The target is the protein component of ribonuclease P from Bacteriovoracales, and the sequence shown may be only one domain of it. In bacteria this small basic protein assists the enzyme's catalytic RNA in trimming the 5′ ends of precursor tRNAs. The binder is a nanobody of 125 residues. Its numbering, like the target's, simply runs along the chain. Every structure described here was modelled, and every gain or loss in binding was forecast by computation, not observed at the bench.

Target sequence: MELNNSLKFNFPKNNRLLSAKDFSYLKEEALFVRSGLFLFFHKTSQKSDGKTRIGISISSKNCNAVKRNLLKRKIREFFRHSEFRDLNRDIVIVLNKRRFKSVEDSLLKIEADLNAGFKNISKS

Starting nanobody: EVQLVESGGGLVQPGGSLRLSCAASGVTGRIPAVGWFRQAPGKGREFVATHQSVRSITRTNYADSVKGRFTISRDNAGNSVYLQMNSLRAEDTAVYYCLFVILPGSDLDDVEEYWGQGTQVTVSS

Predicted structure:
Amino acid sequence: MELNNSLKFNFPKNNRLLSAKDFSYLKEEALFVRSGLFLFFHKTSQKSDGKTRIGISISSKNCNAVKRNLLKRKIREFFRHSEFRDLNRDIVIVLNKRRFKSVEDSLLKIEADLNAGFKNISKS
Amino acid sequence: EVQLVESGGGLVQPGGSLRLSCAASGVTGRIPAVGWFRQAPGKGREFVATHQSVRSITRTNYADSVKGRFTISRDNAGNSVYLQMNSLRAEDTAVYYCLFVILPGSDLDDVEEYWGQGTQVTVSS
């Protein structure tokens, strides 16, 4: 029973956008949600397997690679523990350049802004 | 350079109507979303309406306080957005800002938000 709790919150390949083709699917005709720090581009899942697949895009103009990887890890951690893993959506999460102030400020806002954005997508 | 020109604000009696316009120039790329926000004195900027228009999909969303009274629309070319405001109330008094979300190329992280400079709407008897 409890041996599966960590597996319940893993981040397997079927929850990830992996290829250039996966991202290209979203570049045309994706729906758009704005939520604080984040811009979400989303479409009905190309695989139509009931899963949410996410990709994360953070410009090198915002911060260095170490800080970008930290932010990406925190976004993935939120997603893994969230109720949004089964929306049947392909989603790219983009850091909103106009709202970004610092990594420290962003870390304080990640959970609330992601939650609001995913909830908007789940109702669409 | 992208420039937004807002118009249509003014003074109107309660129950009256106004139509706001916002035209974008200098746009390169696509405009996946446009919208209207407002800011009353001493308050933060609050959401009013959004319009998403991508080839086969059109979606509009409204704040609860304006639903049924306001209508957002966008011209066929997508470079102008409008807000038809009916049954205006004193509480609608604010500076109204248009928002254009612009994707200049193929990379989604190049997306930018552009805000108009604001147009005053005053609802007073």
């Amino acid at each position: 029973m409890e041996l599966n709790n960590s597996l319940k919150f893993n981040f397997p390949k079927n929850n990830r956008l992996l290829s250039a083709k996966d991202f290209s699917y979203l570049k045309e005709e994706a729906l758009f949600v704005r939520s604080g720090l984040f811009l979400f581009f989303h479409k009905t899942s190309q695989k139509s397997d009931g899963k949410t697949r996410i990709g994360i895009s953070i410009s090198s103009k915002n911060c260095n690679a170490v800080k970008r990887n930290l932010l990406k890890r925190k976004i993935r951690e939120f997603f893994r523990h969230s109720e949004f893993r089964d929306l049947n959506r392909d989603i790219v999460i983009v850091l909103n350049k106009r709202r970004f102030k610092s990594v420290e400020d962003s870390l304080l806002k990640i959970e609330a802004d992601l939650n609001a954005g995913f909830k908007n997508i789940s109702k669409s | 350079e992208v420039q937004l020109v807002e118009s249509g604000g003014g003074l109107v009696q309660p129950g009256g109507s106004l139509r706001l316009s916002c035209a974008a120039s200098g746009v390169t790329g696509r405009i996946p979303a446009v919208g209207w926000f407002r800011q009353a004195p001493g308050k933060g900027r609050e959401f009013v309406a959004t319009h998403q228009s991508v080839r086969s999909i059109t979606r509009t969303n409204y704040a609860d306080s304006v639903k049924g009274r306001f209508t957002i629309s966008r011209d066929n070319a997508g470079n102008s957005v409008y807000l038809q405001m009916n049954s205006l109330r004193a509480e609608d008094t604010a500076v109204y800002y248009c928002l254009f979300v612009i994707l200049p190329g193929s990379d989604l992280d190049d997306v930018e938000e552009y805000w108009g400079q604001g147009t005053q709407v005053t609802v007073s008897s």

The site combines a greasy patch with a charged rim. Target strand residues L31, F32, L39, F41, V92 and V94 supply most of the hydrophobic surface. Around them lie E29, which is acidic, and K27, R34, K97, R98 and R99, which are basic. In the starting model, CDR1 and CDR2 of the nanobody covered the stretch from K27 to F32. CDR3 reached across L39, F41, V92 and V94, and its acidic end met R34, K97 and R98.

## V101P

The first candidate carried V101P in CDR3. In the starting design, the reference at this point, V101 packed against target F32. The candidate ranked worse, and the reference stood. Its model was too uncertain to read contacts from. Proline restricts the backbone, which may have suited this loop poorly.

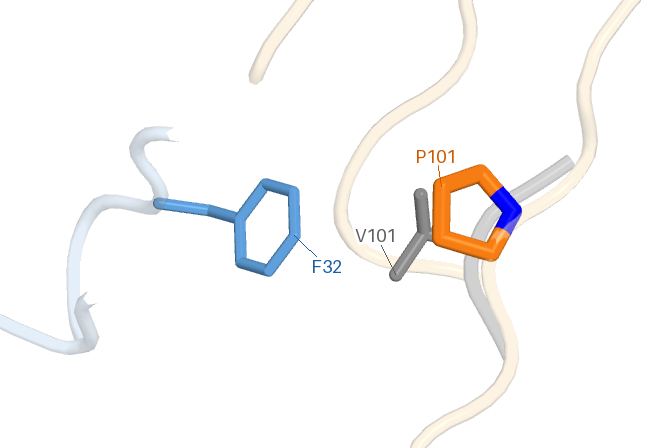
Close-up of V101P laid onto the earlier design's pose, with the old side chain in gray, the new one in orange and target residue F32 in blue. Only one of the repeated predictions is pictured each time, with dashes for its possible hydrogen bonds; only those that persist from model to model count as bonds in the text.

## D109I

D109, also in CDR3, hydrogen-bonded to target S57, packed against it, and made a backbone hydrogen bond to K97. The mutation was D109I. It was predicted to be harmful, so the reference was unchanged. No dependable contacts could be assigned to I109, but its side chain cannot hydrogen-bond, which probably cost the link to S57.

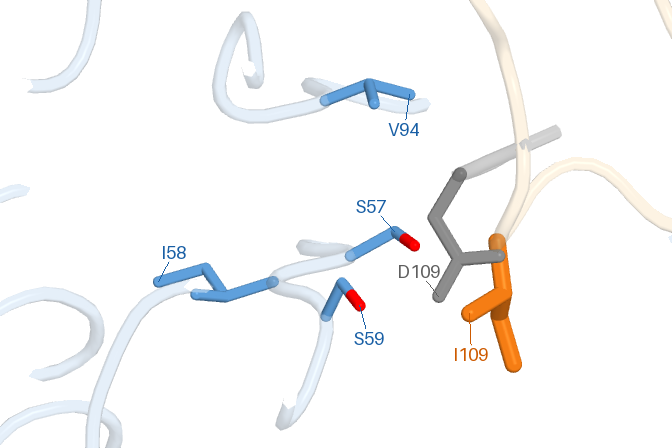
Close-up of D109I with target residues S57, I58, S59 and V94.

## I57R/D107P

This candidate paired I57R in CDR2 with D107P in CDR3. Both original residues sat at the margin: I57 lightly touched target E29 and L31, and D107 lightly touched K27. Together the mutations came out behind in the prediction, and neither was kept. The model gave no trustworthy placement for either new residue. D107P did remove a negative charge near a lysine, but the pair cannot be separated.

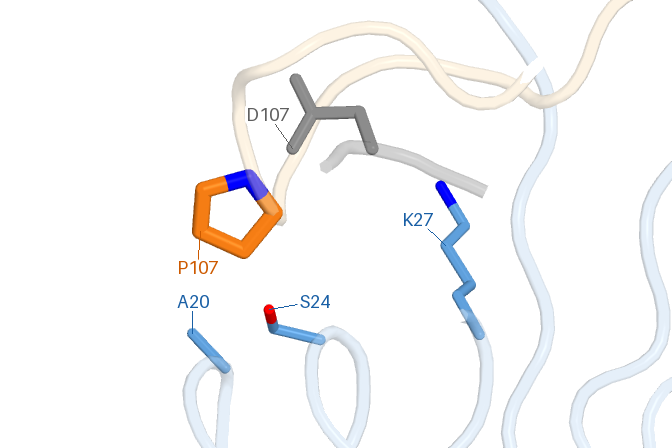
Close-up of D107P with target residues A20, S24 and K27.

## R30Q

In CDR1, the side chain of R30 hydrogen-bonded to the backbone of target K27. R30Q put a shorter, uncharged side chain there. The candidate ranked worse, leaving the reference in place. The new contacts could not be read with confidence. Glutamine can still hydrogen-bond, so its shorter reach is a plausible reason, though not an established one.

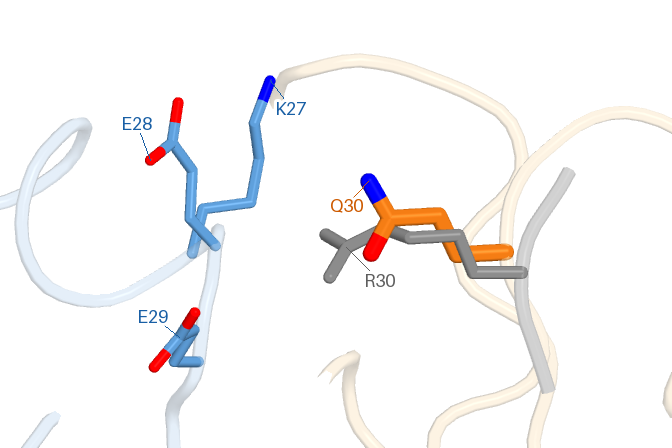
Close-up of R30Q with target residues K27, E28 and E29.

## R55N

R55, in CDR2, packed against target E29 and formed a salt bridge with it. The mutation R55N was predicted to be harmless: the candidate ranked level with the reference, which was retained. N55 still packed against E29 but had no charge to pair with it. That salt bridge therefore seems to have contributed little to the predicted binding.

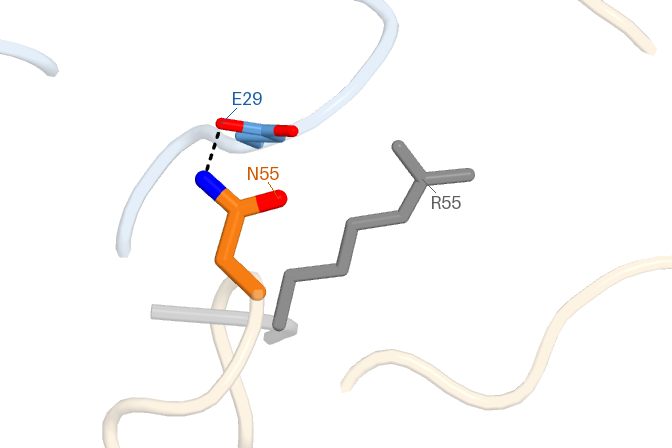
Close-up of R55N with target residue E29.

## V101I

Position 101 came up again, this time as V101I, with V101 still packed against target F32. The candidate came out far ahead in the prediction and became the new reference, carrying I101. The contact with F32 remained, while E113 elsewhere in CDR3 no longer packed against R34. Isoleucine is slightly larger than valine and just as greasy, so a fuller fit against the phenylalanine is the likely reason.

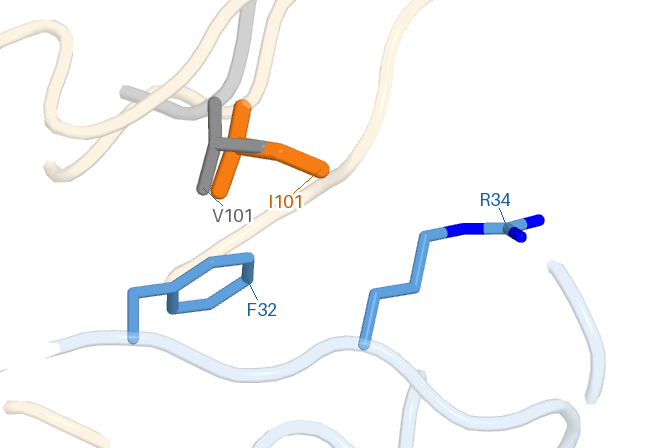
Close-up of V101I with target residues F32 and R34.

## I101W/D110Q

In the new reference, I101 packed against F32, and D110 formed a salt bridge with target K97. The next candidate carried I101W and D110Q. It ranked worse, so I101 and D110 stayed. W101 reached both F32 and R34, D107 gained a salt bridge with K27, and D109 packed against V94, yet Q110 held no steady contact. Losing the charge opposite K97 may have outweighed these gains, although the tryptophan could equally be at fault.

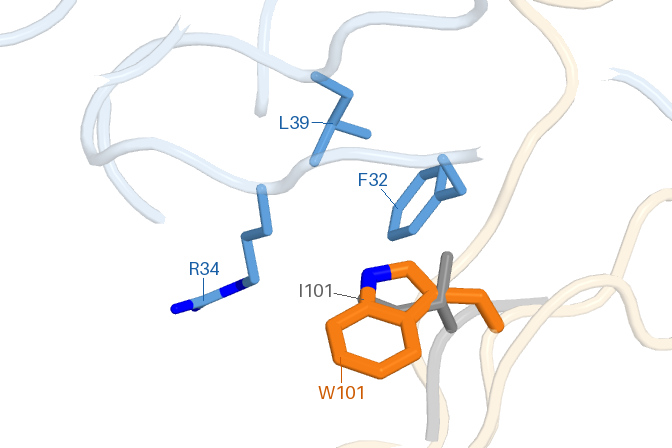
Close-up of I101W with target residues F32, R34 and L39.

## A33W

A33, in CDR1, was a small residue packed against target F32. A33W replaced it with a large aromatic one. The prediction put this candidate on a par with the reference, which was kept with A33. W33 still packed against F32, and L99 in CDR3 newly packed against R34. The contacts do not explain why that addition brought no predicted gain.

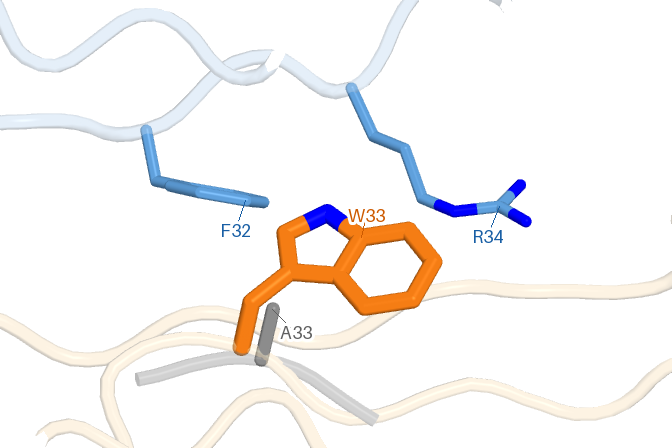
Close-up of A33W with target residues F32 and R34.

## R55N/D110E

R55N returned, now joined by D110E. In the reference, R55 packed against E29 and formed a salt bridge with it, while D110 had its salt bridge with K97. The pair was predicted to be harmless, with no real change in rank, and was not carried forward. N55 and E110 each made only slight contact with their old partners, and D109 lost its hydrogen bond to S57. Contacts at these positions apparently could weaken without much predicted cost, at least in this combination.

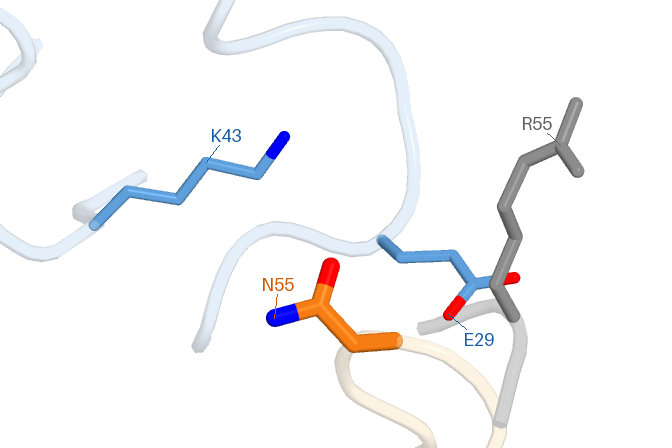
Close-up of R55N, with the old binder laid onto the new pose and target residues E29 and K43 shown.

## S106D/E112Q

Here both mutations lay in CDR3: S106D, where the serine lightly touched target K27, and E112Q, where the glutamate packed against K97 and formed salt bridges with K97 and R98. The candidate came out behind, and the reference held. D106 gained a backbone hydrogen bond to K27, while Q112 kept only its packing against K97. The likeliest reason is the loss of a negative charge between two basic residues, though S106D was not tried alone.

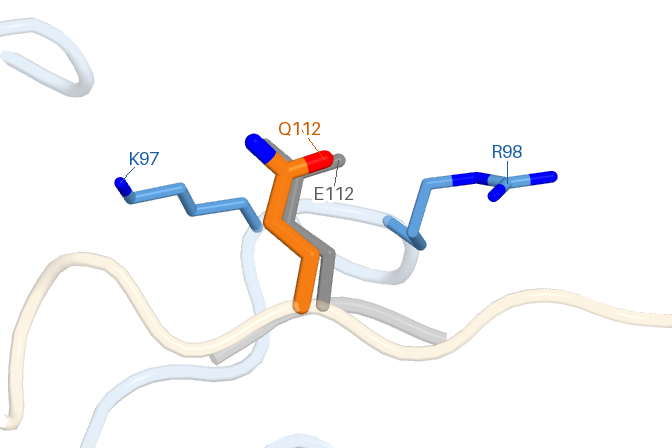
Close-up of E112Q with target residues K97 and R98.

## E113L/Y114E

E113 formed a salt bridge with target R34, hydrogen-bonded to N96, and packed against N96 and R98. Its neighbor Y114 packed against R98. The candidate carried E113L and Y114E, which moved the acidic residue along by one position. It ranked far worse, and neither mutation was kept. No contacts could be read reliably for the new residues. Leucine cannot replace the charge facing R34, which may account for much of the drop, but the two changes were not separated.

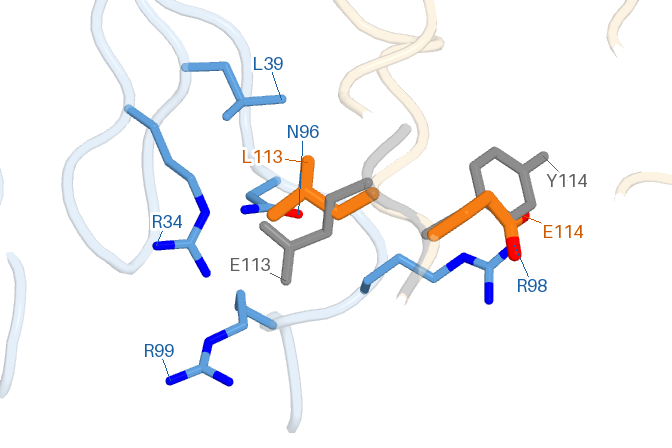
Close-up of E113L/Y114E laid onto the earlier design's pose, with target residues R34, L39, N96, R98 and R99.

## R55G/D109S

This pair combined R55G in CDR2 with D109S in CDR3. R55 had its packing and salt bridge with E29; D109 had its hydrogen bond to S57 and its backbone hydrogen bond to K97. The candidate ranked better, and the reference now carried G55, S109 and I101. G55 only grazed E29, while S109 packed against S57 and kept the backbone hydrogen bond to K97. Serine is small and polar, which may suit the spot beside S57, but the gain belongs to the pair.

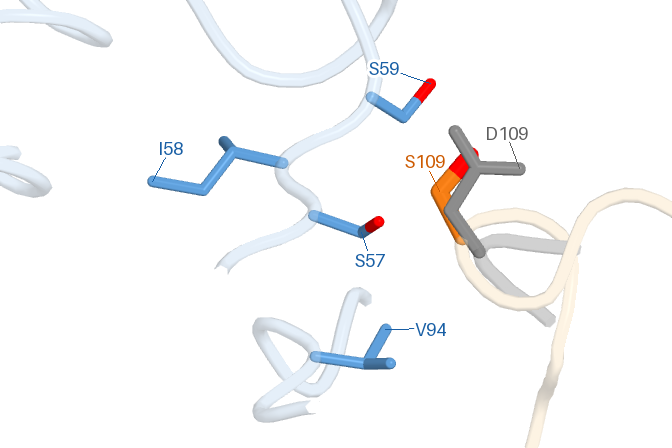
Close-up of D109S with target residues S57, I58, S59 and V94.

## V54S/I101V

V54, in CDR2, packed against target E29 and L31, and I101 packed against F32. The mutations were V54S and I101V, the second restoring the starting residue. Together they came out behind, so V54 and I101 remained. S54 hydrogen-bonded to the backbone of E29 and A30 but no longer packed against L31. V101 still packed against F32, and L108 gained packing against K27, while E112 and E113 lost packing against K97 and R98. A smaller greasy surface at both positions is a reasonable explanation.

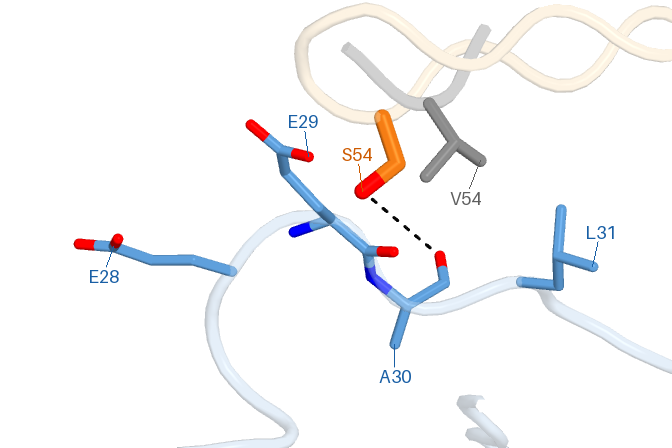
Close-up of V54S with target residues E28, E29, A30 and L31.

## A33I/V111G

A33 packed against F32, and V111, in CDR3, packed against target L39, F41 and V94. The candidate carried A33I and V111G. It ranked far worse, and the reference was untouched. The model was too unsure to show where either new residue settled. Glycine has no side chain to cover three hydrophobic residues, so V111G is the likelier source of the loss, although A33I was never isolated.

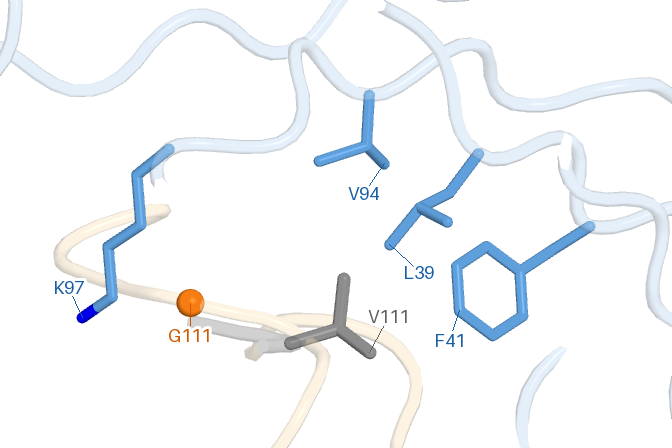
Close-up of V111G with target residues L39, F41, V94 and K97.

## G55S/Y114I

In the reference, G55 grazed E29 and Y114 lightly touched R98. G55S and Y114I were introduced together. The pair was predicted to be harmful and was dropped. S55 both packed against E29 and hydrogen-bonded to it, but I114 had no steady contact with the target, and P32 in CDR1 stopped packing against F41. The gain at E29 evidently did not compensate; which mutation did the damage remains open.

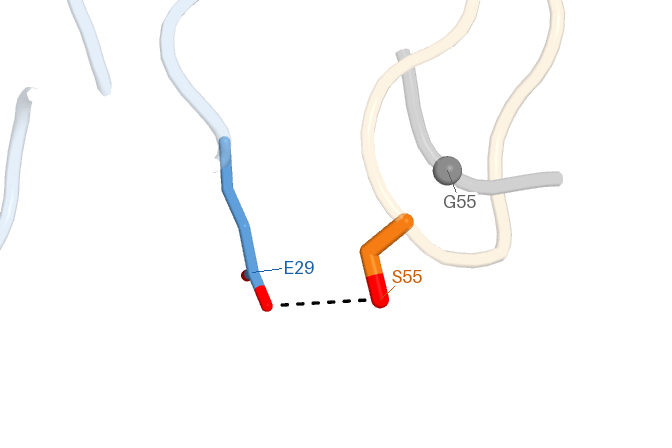
Close-up of G55S with target residue E29.

## P32I/A33W

Two neighbors in CDR1 changed here: P32I, where the proline packed against F41, and A33W, where the alanine packed against F32. The candidate came out ahead, and both mutations joined the reference. I32 packed against F32 and F41, and W33 against F32 and R34. L99 also packed against R34, and L108 against L26 and K27, while V111 lost its contact with V94. More hydrophobic surface against the two phenylalanines probably helped. A33W alone had been neutral in an earlier reference, so P32I or the combination may matter most.

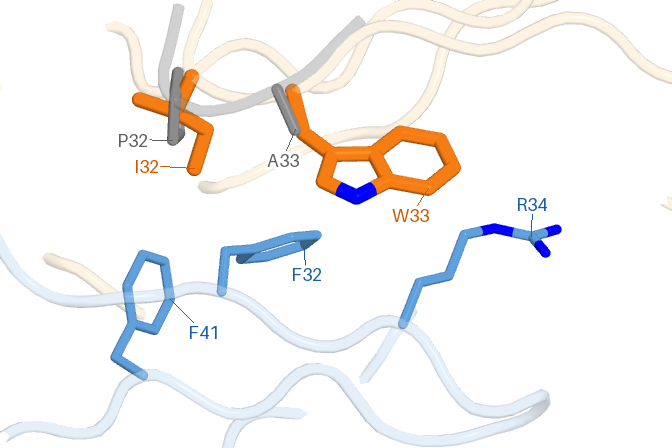
Close-up of P32I/A33W with target residues F32, R34 and F41.

## E112G

E112 packed against K97 and formed salt bridges with K97 and R98. E112G removed the whole side chain. The candidate ranked worse, and E112 stayed. G112 made no steady contact with the target. Loss of the negative charge facing two basic residues is the simplest reading, in line with the earlier result for E112Q alongside S106D.

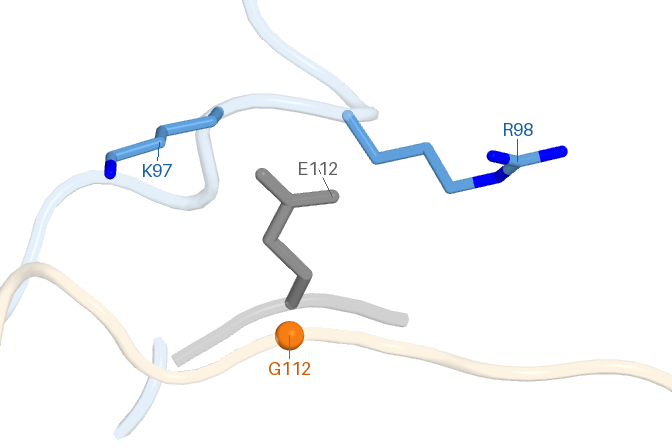
Close-up of E112G with target residues K97 and R98.

## The resulting design

The best design of the run was therefore the reference built from V101I, R55G/D109S and P32I/A33W. It ranked far better than the starting nanobody in the prediction.

Final nanobody: EVQLVESGGGLVQPGGSLRLSCAASGVTGRIIWVGWFRQAPGKGREFVATHQSVGSITRTNYADSVKGRFTISRDNAGNSVYLQMNSLRAEDTAVYYCLFIILPGSDLSDVEEYWGQGTQVTVSS

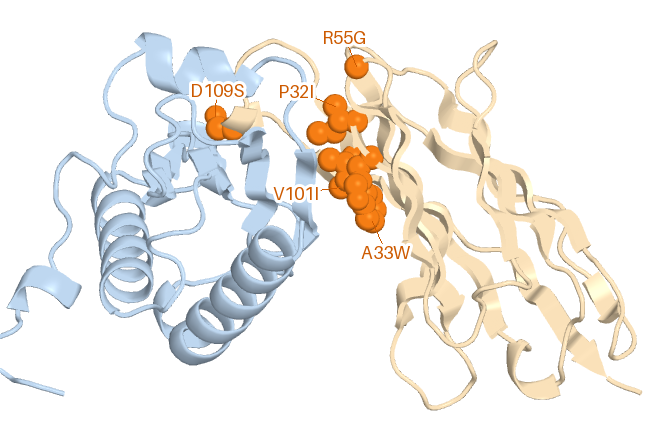
The whole final complex, with the target in pale blue, the binder in pale orange and the side chains that differ from the start as orange spheres.

## What this target wants from a binder

The predictions favor a greasy center with an acidic edge. Opposite F32, position 101 favors isoleucine: it ranked far above valine, and proline ranked worse. Tryptophan there also fell behind, but only alongside D110Q. Positions 32 and 33 favor isoleucine and tryptophan as a pair against F32, F41 and R34. V111, over L39 and F41, and V54, beside E29 and L31, are best left hydrophobic, though each was changed only together with another residue.

At the basic rim, position 112 favors glutamate facing K97 and R98; removing it was predicted to be harmful on its own. E113, facing R34 and N96, and Y114, on R98, also look worth keeping, with more doubt because their mutations came in pairs. R30 favors its arginine, whose side chain hydrogen-bonds to the backbone of K27.

Position 109 appears to favor a small polar residue near S57. Isoleucine ranked worse there, while serine did well in company with R55G. Position 55 is more forgiving: asparagine was neutral alone, and glycine was part of a gain, so a salt bridge to E29 seems dispensable. What the predictions warn against most clearly is proline at 101, a greasy side chain at 109, and the loss of negative charge at 112.